The target was the endoribonuclease YbeY from an unclassified member of the Acidobacteriota.

Target sequence: MSESQKTIVSEIISREGLTGLPDSDSWTAFLQDISVGLELPGSEKCCVEILFTDNEEIHKLNRDYRNKDQVTDVLSFTDGDILPETDEIFLGSVVISVERAEEQAVEIGHTLEEELKFLVLHGLLHLLGYDHEADNGEMAAVQREIKEALPVHFQGVE

Starting minibinder sequence: MKSLNQEVSELLEEYPETPEGYKKILKKLKKILKKRGMPDSYILMKFYFLKKRLERMGKKPPENPDEVIKKL

Predicted structure:
């Protein structure tokens, strides 16, 4: 069996007017569950900021930070160097457009909650250094393994 | 050089829990982030996360913290 499990703790902001989002206990349980399948830095816990927002804000962030003048579903903002002076490591920020997630959930045929969980996992993997545009399928493999291990969070079409 | 995370952590330790202190902390965070090339949209996002973190630490924000953020 592995040694003690590192965990992910989060600070979550949801912009006003968004509906259908999981509550904070749901996010705590989800982040604890996926931590089992992730290679986390540091000694005890990693901290992440998660912003649930709309298309307008994520478009502005994508344009201003990534020089891409388009809406996207998720953005990750890494802090750069990780220099722990405590038991906590700050991974960075994940920003998610709930409007895009709603559209994608309908297209795929699963719930908004399942889509948001997938996008959070996707964003976290980017913060951990995965890059599906430059890899040989490693990110997709990790995502698949975690999804298969956690059907409670990733039920899909029945 | 200090990492962004180290500079932010040090900033949080300096917060004097006054309206002037809150504004001063936000101005320092803005300066740190601009020096690192971050755009205003990113900086606005980080202001709201700093506010939320201070609240979790039990630190008292000013009466209308969102209005302070919008004016920066």
């Amino acid at each position: 069996m592995s040694e003690s499990q590192k965990t992910i703790v989060s600070e979550i902001i949801s912009r006003e007017g968004l509906t259908g989002l999981p509550d904070s206990d749901s996010w705590t349980a989800f982040l604890q569950d996926i931590s089992v399948g992730l290679e986390l830095p540091g000694s005890e816990k990693c901290c992440v900021e998660i912003l649930f927002t709309d298309n307008e804000e994520i478009h502005k962030l994508n344009r201003d930070y990534r020089n891409k003048d388009q809406v996207t579903d998720v953005l990750s903002f890494t802090d750069g160097d990780i220099l722990p002076e405590t038991d906590e490591i700050f991974l960075g920020s994940v920003v998610i457009s709930v409007e895009r997630a709603e559209e994608q959930a309908v297209e795929i045929g699963h719930t908004l909650e399942e889509e948001l969980k997938f996008l959070v996992l996707h964003g976290l993997l980017h913060l951990l250094g995965y890059d599906h545009e430059a890899d040989n399928g490693e990110m997709a493999a990790v995502q698949r393994e975690i999804k298969e291990a956690l059907p409670v969070h990733f039920q899909g079409v029945e | 050089m200090k990492s962004l995370n180290q500079e932010v952590s040090e900033l949080l330790e300096e917060y004097p829990e006054t309206p002037e202190g809150y504004k001063k902390i936000l101005k320092k965070l803005k300066k740190i982030l601009k020096k690192r090339g971050m755009p205003d949209s990113y900086i606005l996002m980080k202001f709201y996360f700093l506010k939320k973190r201070l609240e979790r630490m039990g630190k008292k924000p000013p009466e209308n913290p969102d209005e302070v953020i919008k004016k920066l």

All structures, and every gain or loss in binding, were predicted by computation rather than measured.

## Variant 1: positions 46 and 57

The binder received two edits in helix 3, K to R at position 46 and M to S at position 57. K46 had formed a salt bridge with target E49, while M57 had no lasting contact. The modelled interface improved, and this variant became the baseline. R46 kept the bridge, hydrogen-bonded to target S93 and the G80 backbone, and lay against target I82, as binder L4, V8 and L50 now did. S57 made no stable contact. Arginine's broader, branched tip may have helped, although neither edit was tested alone.

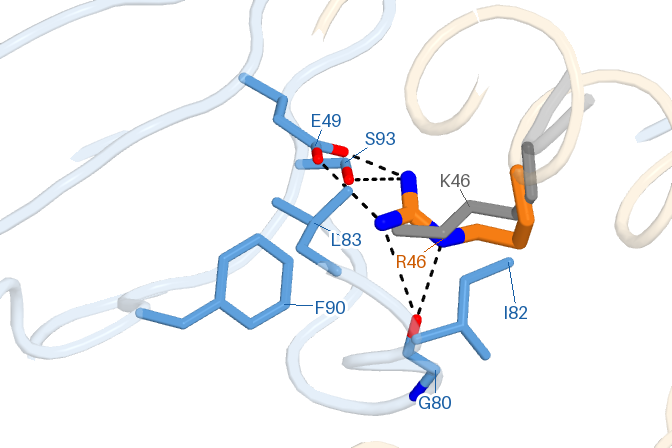
K to R at position 46, with the old side chain in gray, the new in orange, and target residues including E49, I82 and S93 in blue. The close-ups each come from a single predicted structure, whose polar contacts are dashed; the text goes by what most predictions agree on, which may be fewer bonds.

## Variant 2: positions 4 and 33

L to M at position 4 and L to I at position 33 altered leucines in helices 1 and 2 that both rested on target I82. The modelled interface deteriorated sharply. Neither replacement held a target contact, and binder V8 also left I82, suggesting that shape mattered here as well as hydrophobicity.

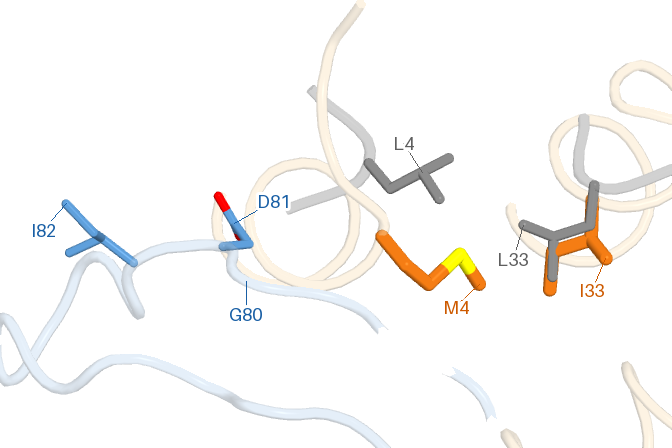
L to M at position 4 and L to I at position 33, near target G80, D81 and I82.

## Variant 3: positions 38 and 46

M to L at position 38 changed a loop residue that grazed target Y65, D79 and G80, while R to G at position 46 changed the partner of target E49, G80, I82 and S93. A large deterioration of the modelled interface followed, and the binder could not be placed reliably. Glycine cannot form the salt bridge and tends to destabilize helices, either of which may have contributed.

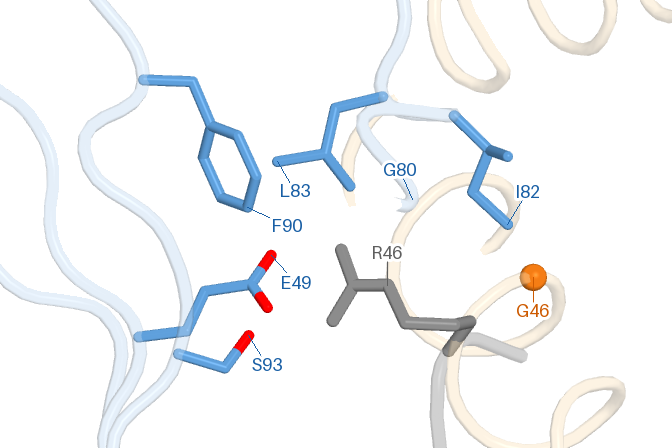
R to G at position 46, overlaid on the baseline pose beside target E49, I82 and S93.

## Variant 4: positions 4 and 49

The edits were L to H at position 4 and F to N at position 49. L4 had touched target I82, and F49, in helix 3, had covered the target's strand residues E11, I13, E49, I50 and L51. The modelled interface deteriorated greatly. The binder shifted, with H4 meeting target D79 and F90, and N49 touching target I13 and hydrogen-bonding to R15 and E49. These polar bonds probably could not replace a broad aromatic surface.

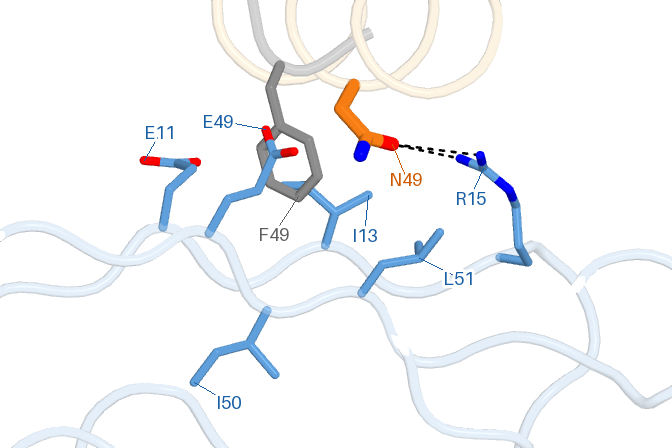
F to N at position 49, among target E11, I13, R15, E49 and L51.

## Variant 5: positions 6 and 41

Q to E at position 6 was paired with S to P at position 41. Q6 had no persistent contact, whereas S41 touched target K60 and hydrogen-bonded to D64. The modelled interface improved substantially, and both edits entered the baseline. P41 sat against K60, L61 and D64 on a target helix, while E6 only brushed target P84. The pose shifted, taking binder L4 and V8 off target I82 and bringing N5 to target D79 and L83 and S9 to target P84. Proline may have stiffened the start of helix 3 while offering a nonpolar surface, though its effect was not isolated.

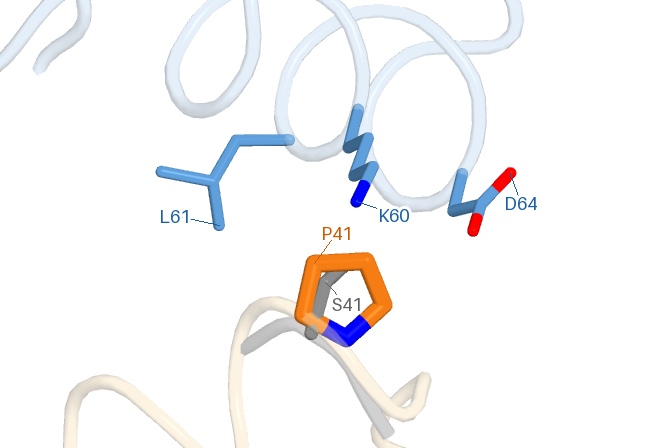
S to P at position 41, facing target K60, L61 and D64.

## Variant 6: positions 5 and 41

This variant carried N to M at position 5 and P to S at position 41. N5 had hydrogen-bonded to target D79 and the D81 backbone and touched L83; P41 had contacted target K60, L61 and D64. Together the edits made the modelled interface deteriorate markedly. M5 retained only the L83 contact, S41 regained its bond to D64, and binder R56 lost its salt bridge to target E88. Losing the amide's hydrogen bonds, the proline's rigidity or both could account for this.

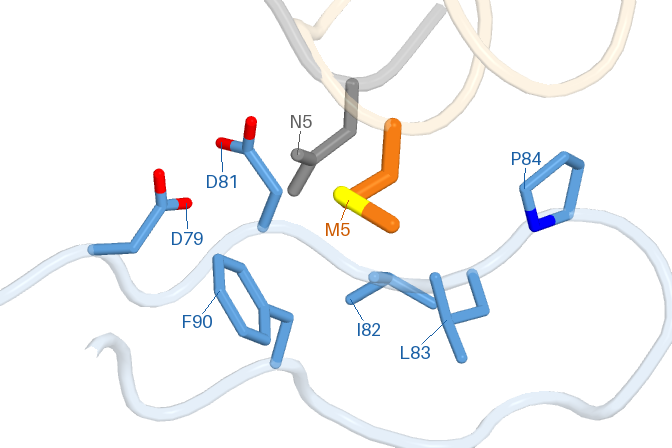
N to M at position 5, beside target D79, D81 and L83.

## Variant 7: positions 42 and 49

Two aromatic residues of helix 3 were edited, Y to F at position 42 and F to L at position 49. Y42 had leaned on target Y65 and F77, and F49 on target E11, I13, E49 and L51. The modelled interface deteriorated severely, leaving no dependable pose. The tyrosine hydroxyl or the flat ring at position 49 may have been needed.

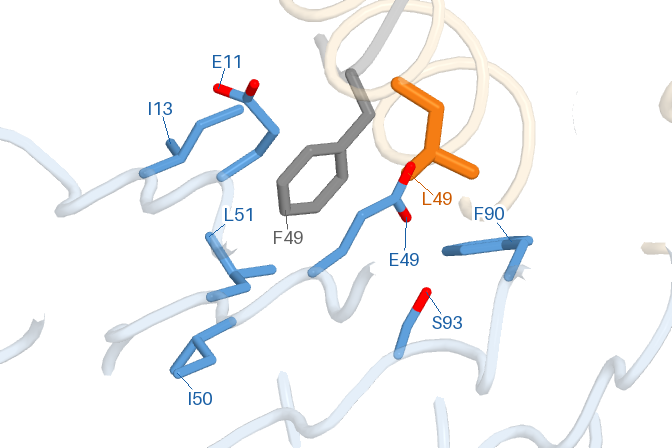
F to L at position 49, superimposed on the baseline pose near target E11, I13, E49 and L51.

## Variant 8: positions 46 and 57

R to K at position 46 accompanied S to N at position 57. In this baseline, R46 formed a salt bridge with target E49 and a hydrogen bond with S93, and S57 touched target E85. The modelled interface was essentially unchanged, and the baseline was retained. K46 kept the bridge without the S93 bond, and N57 still met E85. A positive charge at position 46 thus seemed sufficient in this pose, which cautioned against crediting arginine alone for variant 1.

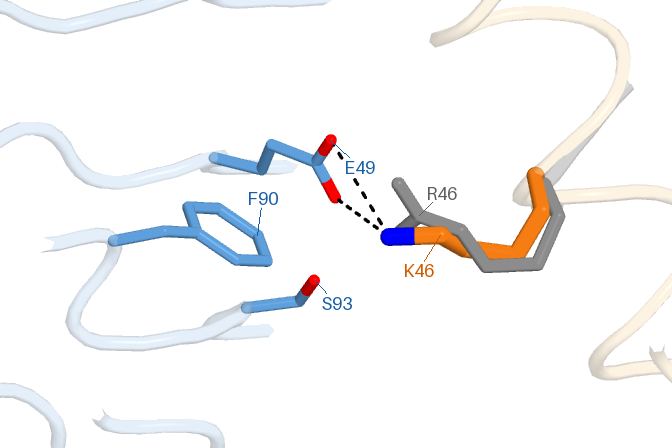
R to K at position 46, with target E49, F90 and S93.

## Variant 9: positions 42 and 53

Histidine entered twice, as Y to H at position 42 and R to H at position 53. Y42 had contacted target Y65 and F77, and R53, in helix 3, had formed a salt bridge with target E85. The modelled interface deteriorated steeply, and the binder's placement became uncertain. Being smaller and mostly neutral, histidine may have reproduced neither the packing nor the charge pair.

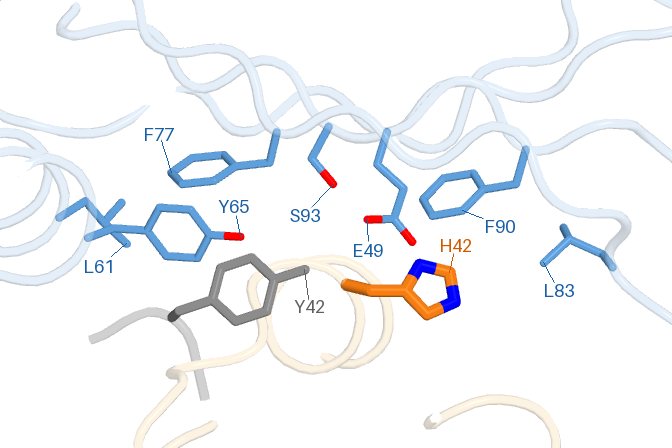
Y to H at position 42, laid over the baseline pose near target L61, Y65 and F77.

## Variant 10: positions 53 and 57

R to I at position 53 and S to L at position 57 replaced two neighbours of target E85, one paired with its charge and the other resting against it. There was a large deterioration in the modelled interface, with no trustworthy arrangement of the chains. Two hydrophobic side chains probably made poor partners for this acidic loop residue.

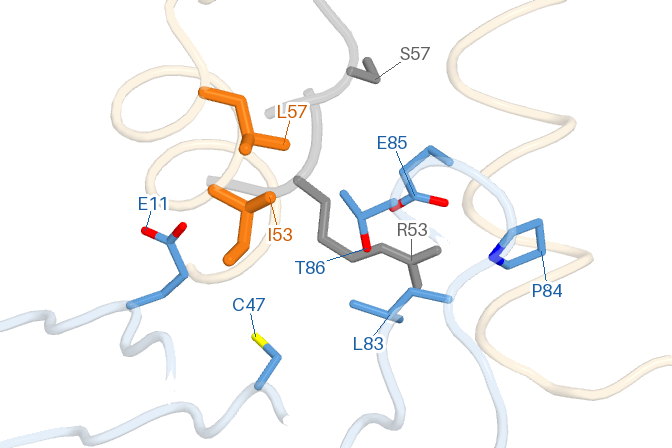
R to I at position 53 and S to L at position 57, overlaid on the baseline pose by target P84, E85 and T86.

## Variant 11: positions 5 and 48

N to E at position 5 was combined with Y to L at position 48. N5 had engaged target D79, D81 and L83, and Y48, in helix 3, lay against target R15. The modelled interface deteriorated strongly, and new contacts could not be assigned with confidence. The aspartates may have repelled glutamate, and leucine may have fitted less well against the arginine.

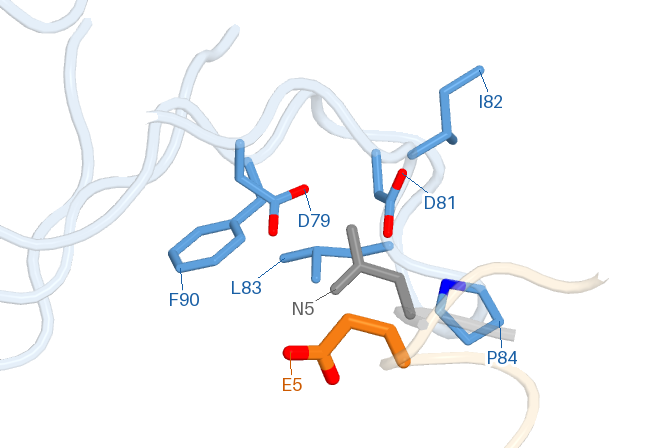
N to E at position 5, near target D79, D81 and L83.

## Variant 12: positions 5 and 9

Helix 1 received N to P at position 5 and S to D at position 9. N5 had bonded to target D79 and D81, while S9 touched target P84 and hydrogen-bonded to E85. The modelled interface deteriorated by a wide margin. In a shifted pose, neither new residue engaged the target, and binder M45 and R53 parted from target F77 and E85, respectively. Proline lacks asparagine's hydrogen-bond donors, and aspartate was probably unwelcome beside E85.

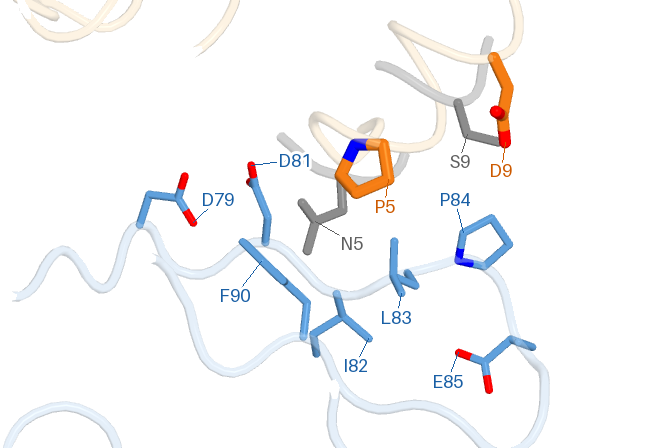
N to P at position 5 and S to D at position 9, alongside target D79, D81, P84 and E85.

## Variant 13: positions 45 and 53

The edits were M to F at position 45 and R to W at position 53. M45, in helix 3, had nestled against target L51 and F77, and R53 had paired with target E85. The modelled interface deteriorated heavily, and no reliable pose emerged. A rigid ring may not have fitted where flexible methionine did, and tryptophan could not supply the salt bridge.

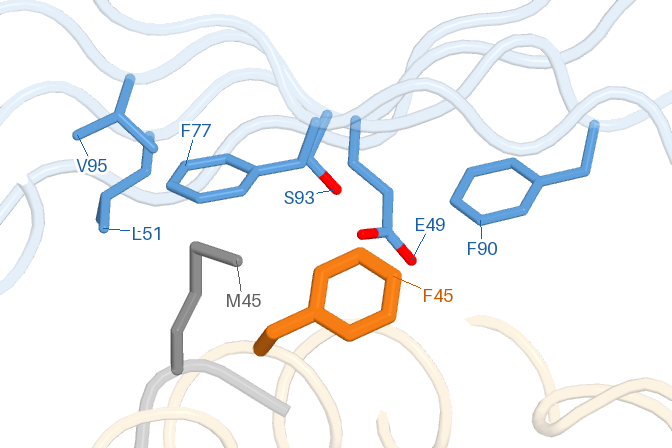
M to F at position 45, placed on the baseline pose near target L51, F77 and V95.

## Variant 14: positions 12 and 49

L to M at position 12 changed a helix 1 residue that only skimmed target E85, and F to E at position 49 changed the ring lying on target E11, I13, E49 and L51. Deterioration of the modelled interface was pronounced, and the binder's position was unresolved. A negative charge among hydrophobic residues and glutamates was a plausible cause.

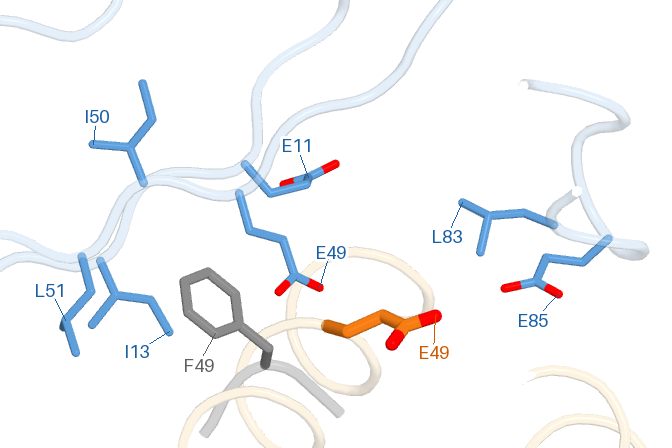
F to E at position 49, overlaid on the baseline pose among target E11, I13, E49 and L51.

## Variant 15: positions 5 and 49

N to A at position 5 came with F to L at position 49. N5 had contacted target D79, D81 and L83, and F49 the target strands around I13 and L51. The modelled interface deteriorated greatly, with no credible placement. Alanine could not make the amide's bonds, and leucine possibly covered too little of the strands, but the two effects could not be separated.

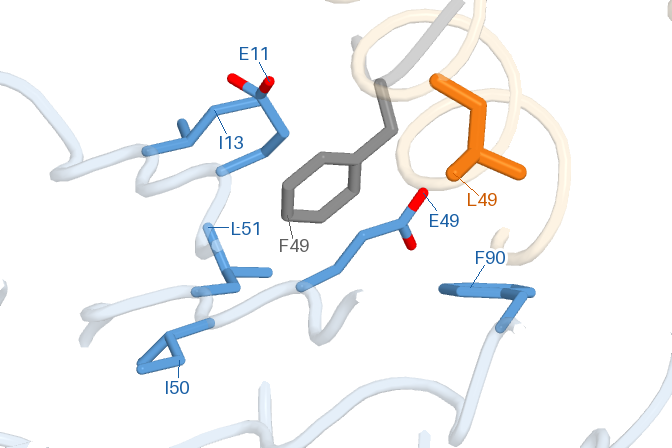
F to L at position 49, superimposed on the baseline pose beside target I13, E49 and L51.

## Variant 16: positions 9 and 49

S to K at position 9 and F to V at position 49 replaced, respectively, the partner of target P84 and E85 and the ring over target I13 and L51. The modelled interface deteriorated sharply, and the pose was left in doubt. Valine was probably too short to span the patch, and any attraction between lysine and E85 did not compensate.

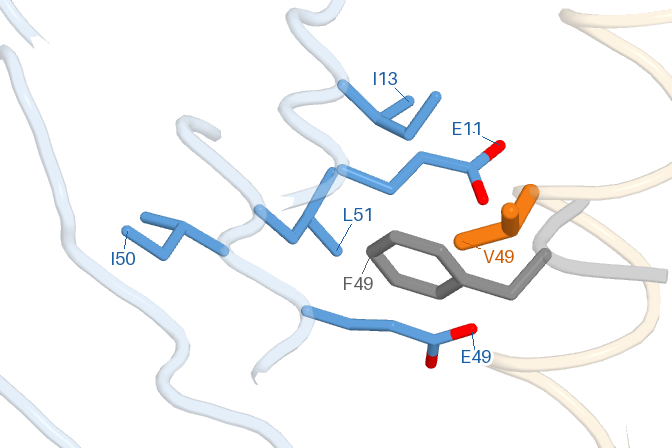
F to V at position 49, with target E11, I13, E49 and L51.

## Variant 17: positions 52 and 53

Helix 3 received K to F at position 52 and R to Q at position 53. K52 had lain along target E11 and I13, and R53 had formed its bridge to target E85. The modelled interface deteriorated severely, without a well-defined complex. Removing two positive charges opposite an acidic surface was a likely explanation.

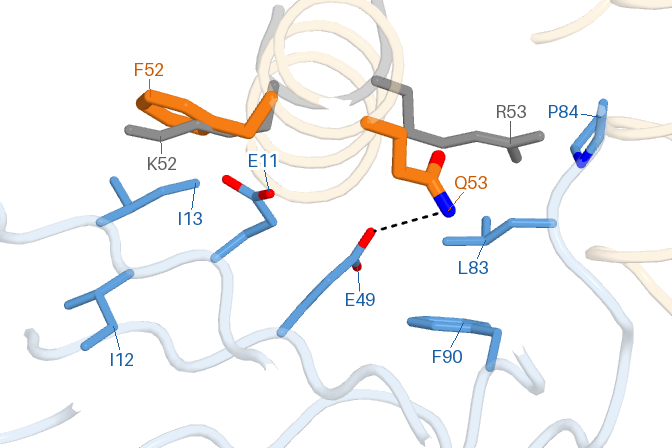
K to F at position 52 and R to Q at position 53, near target E11, I13 and P84.

## The best design and what the predictions favored

Variant 5 was the best design overall, with a modelled interface greatly improved over the start. It carried K to R at position 46, M to S at position 57, Q to E at position 6 and S to P at position 41.

Final sequence: MKSLNEEVSELLEEYPETPEGYKKILKKLKKILKKRGMPDPYILMRFYFLKKRLERSGKKPPENPDEVIKKL

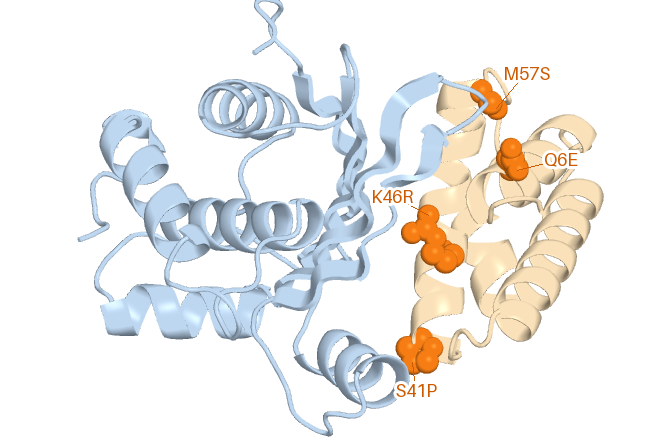
The whole final complex, with the target in pale blue, the binder in pale orange, and side chains that differ from the start as orange spheres.

Because edits came in pairs, preferences at single positions remained inferences. Binder helix 3 carried most of the interface. There the predictions favored phenylalanine at position 49 over target I13 and L51, flexible methionine at 45 against target L51 and F77, tyrosine at 42 against target Y65 and F77, and proline at 41 beside the target helix. Around this core they favored positive side chains: arginine or lysine at 46 for target E49, R53 for target E85, K52 near target E11, and R56 for target E11 and E88. On helix 1, the small, neutral, polar N5 and S9 suited the target segment from D79 to E85.

The predictions disfavored every variant that put a smaller or polar residue at position 49, removed the positive charge at 46 or 53, replaced N5, or placed an acid at 5 or 9. Overall, they favored a closely fitted aromatic and hydrophobic core, bordered by positive charges and short hydrogen-bonding side chains.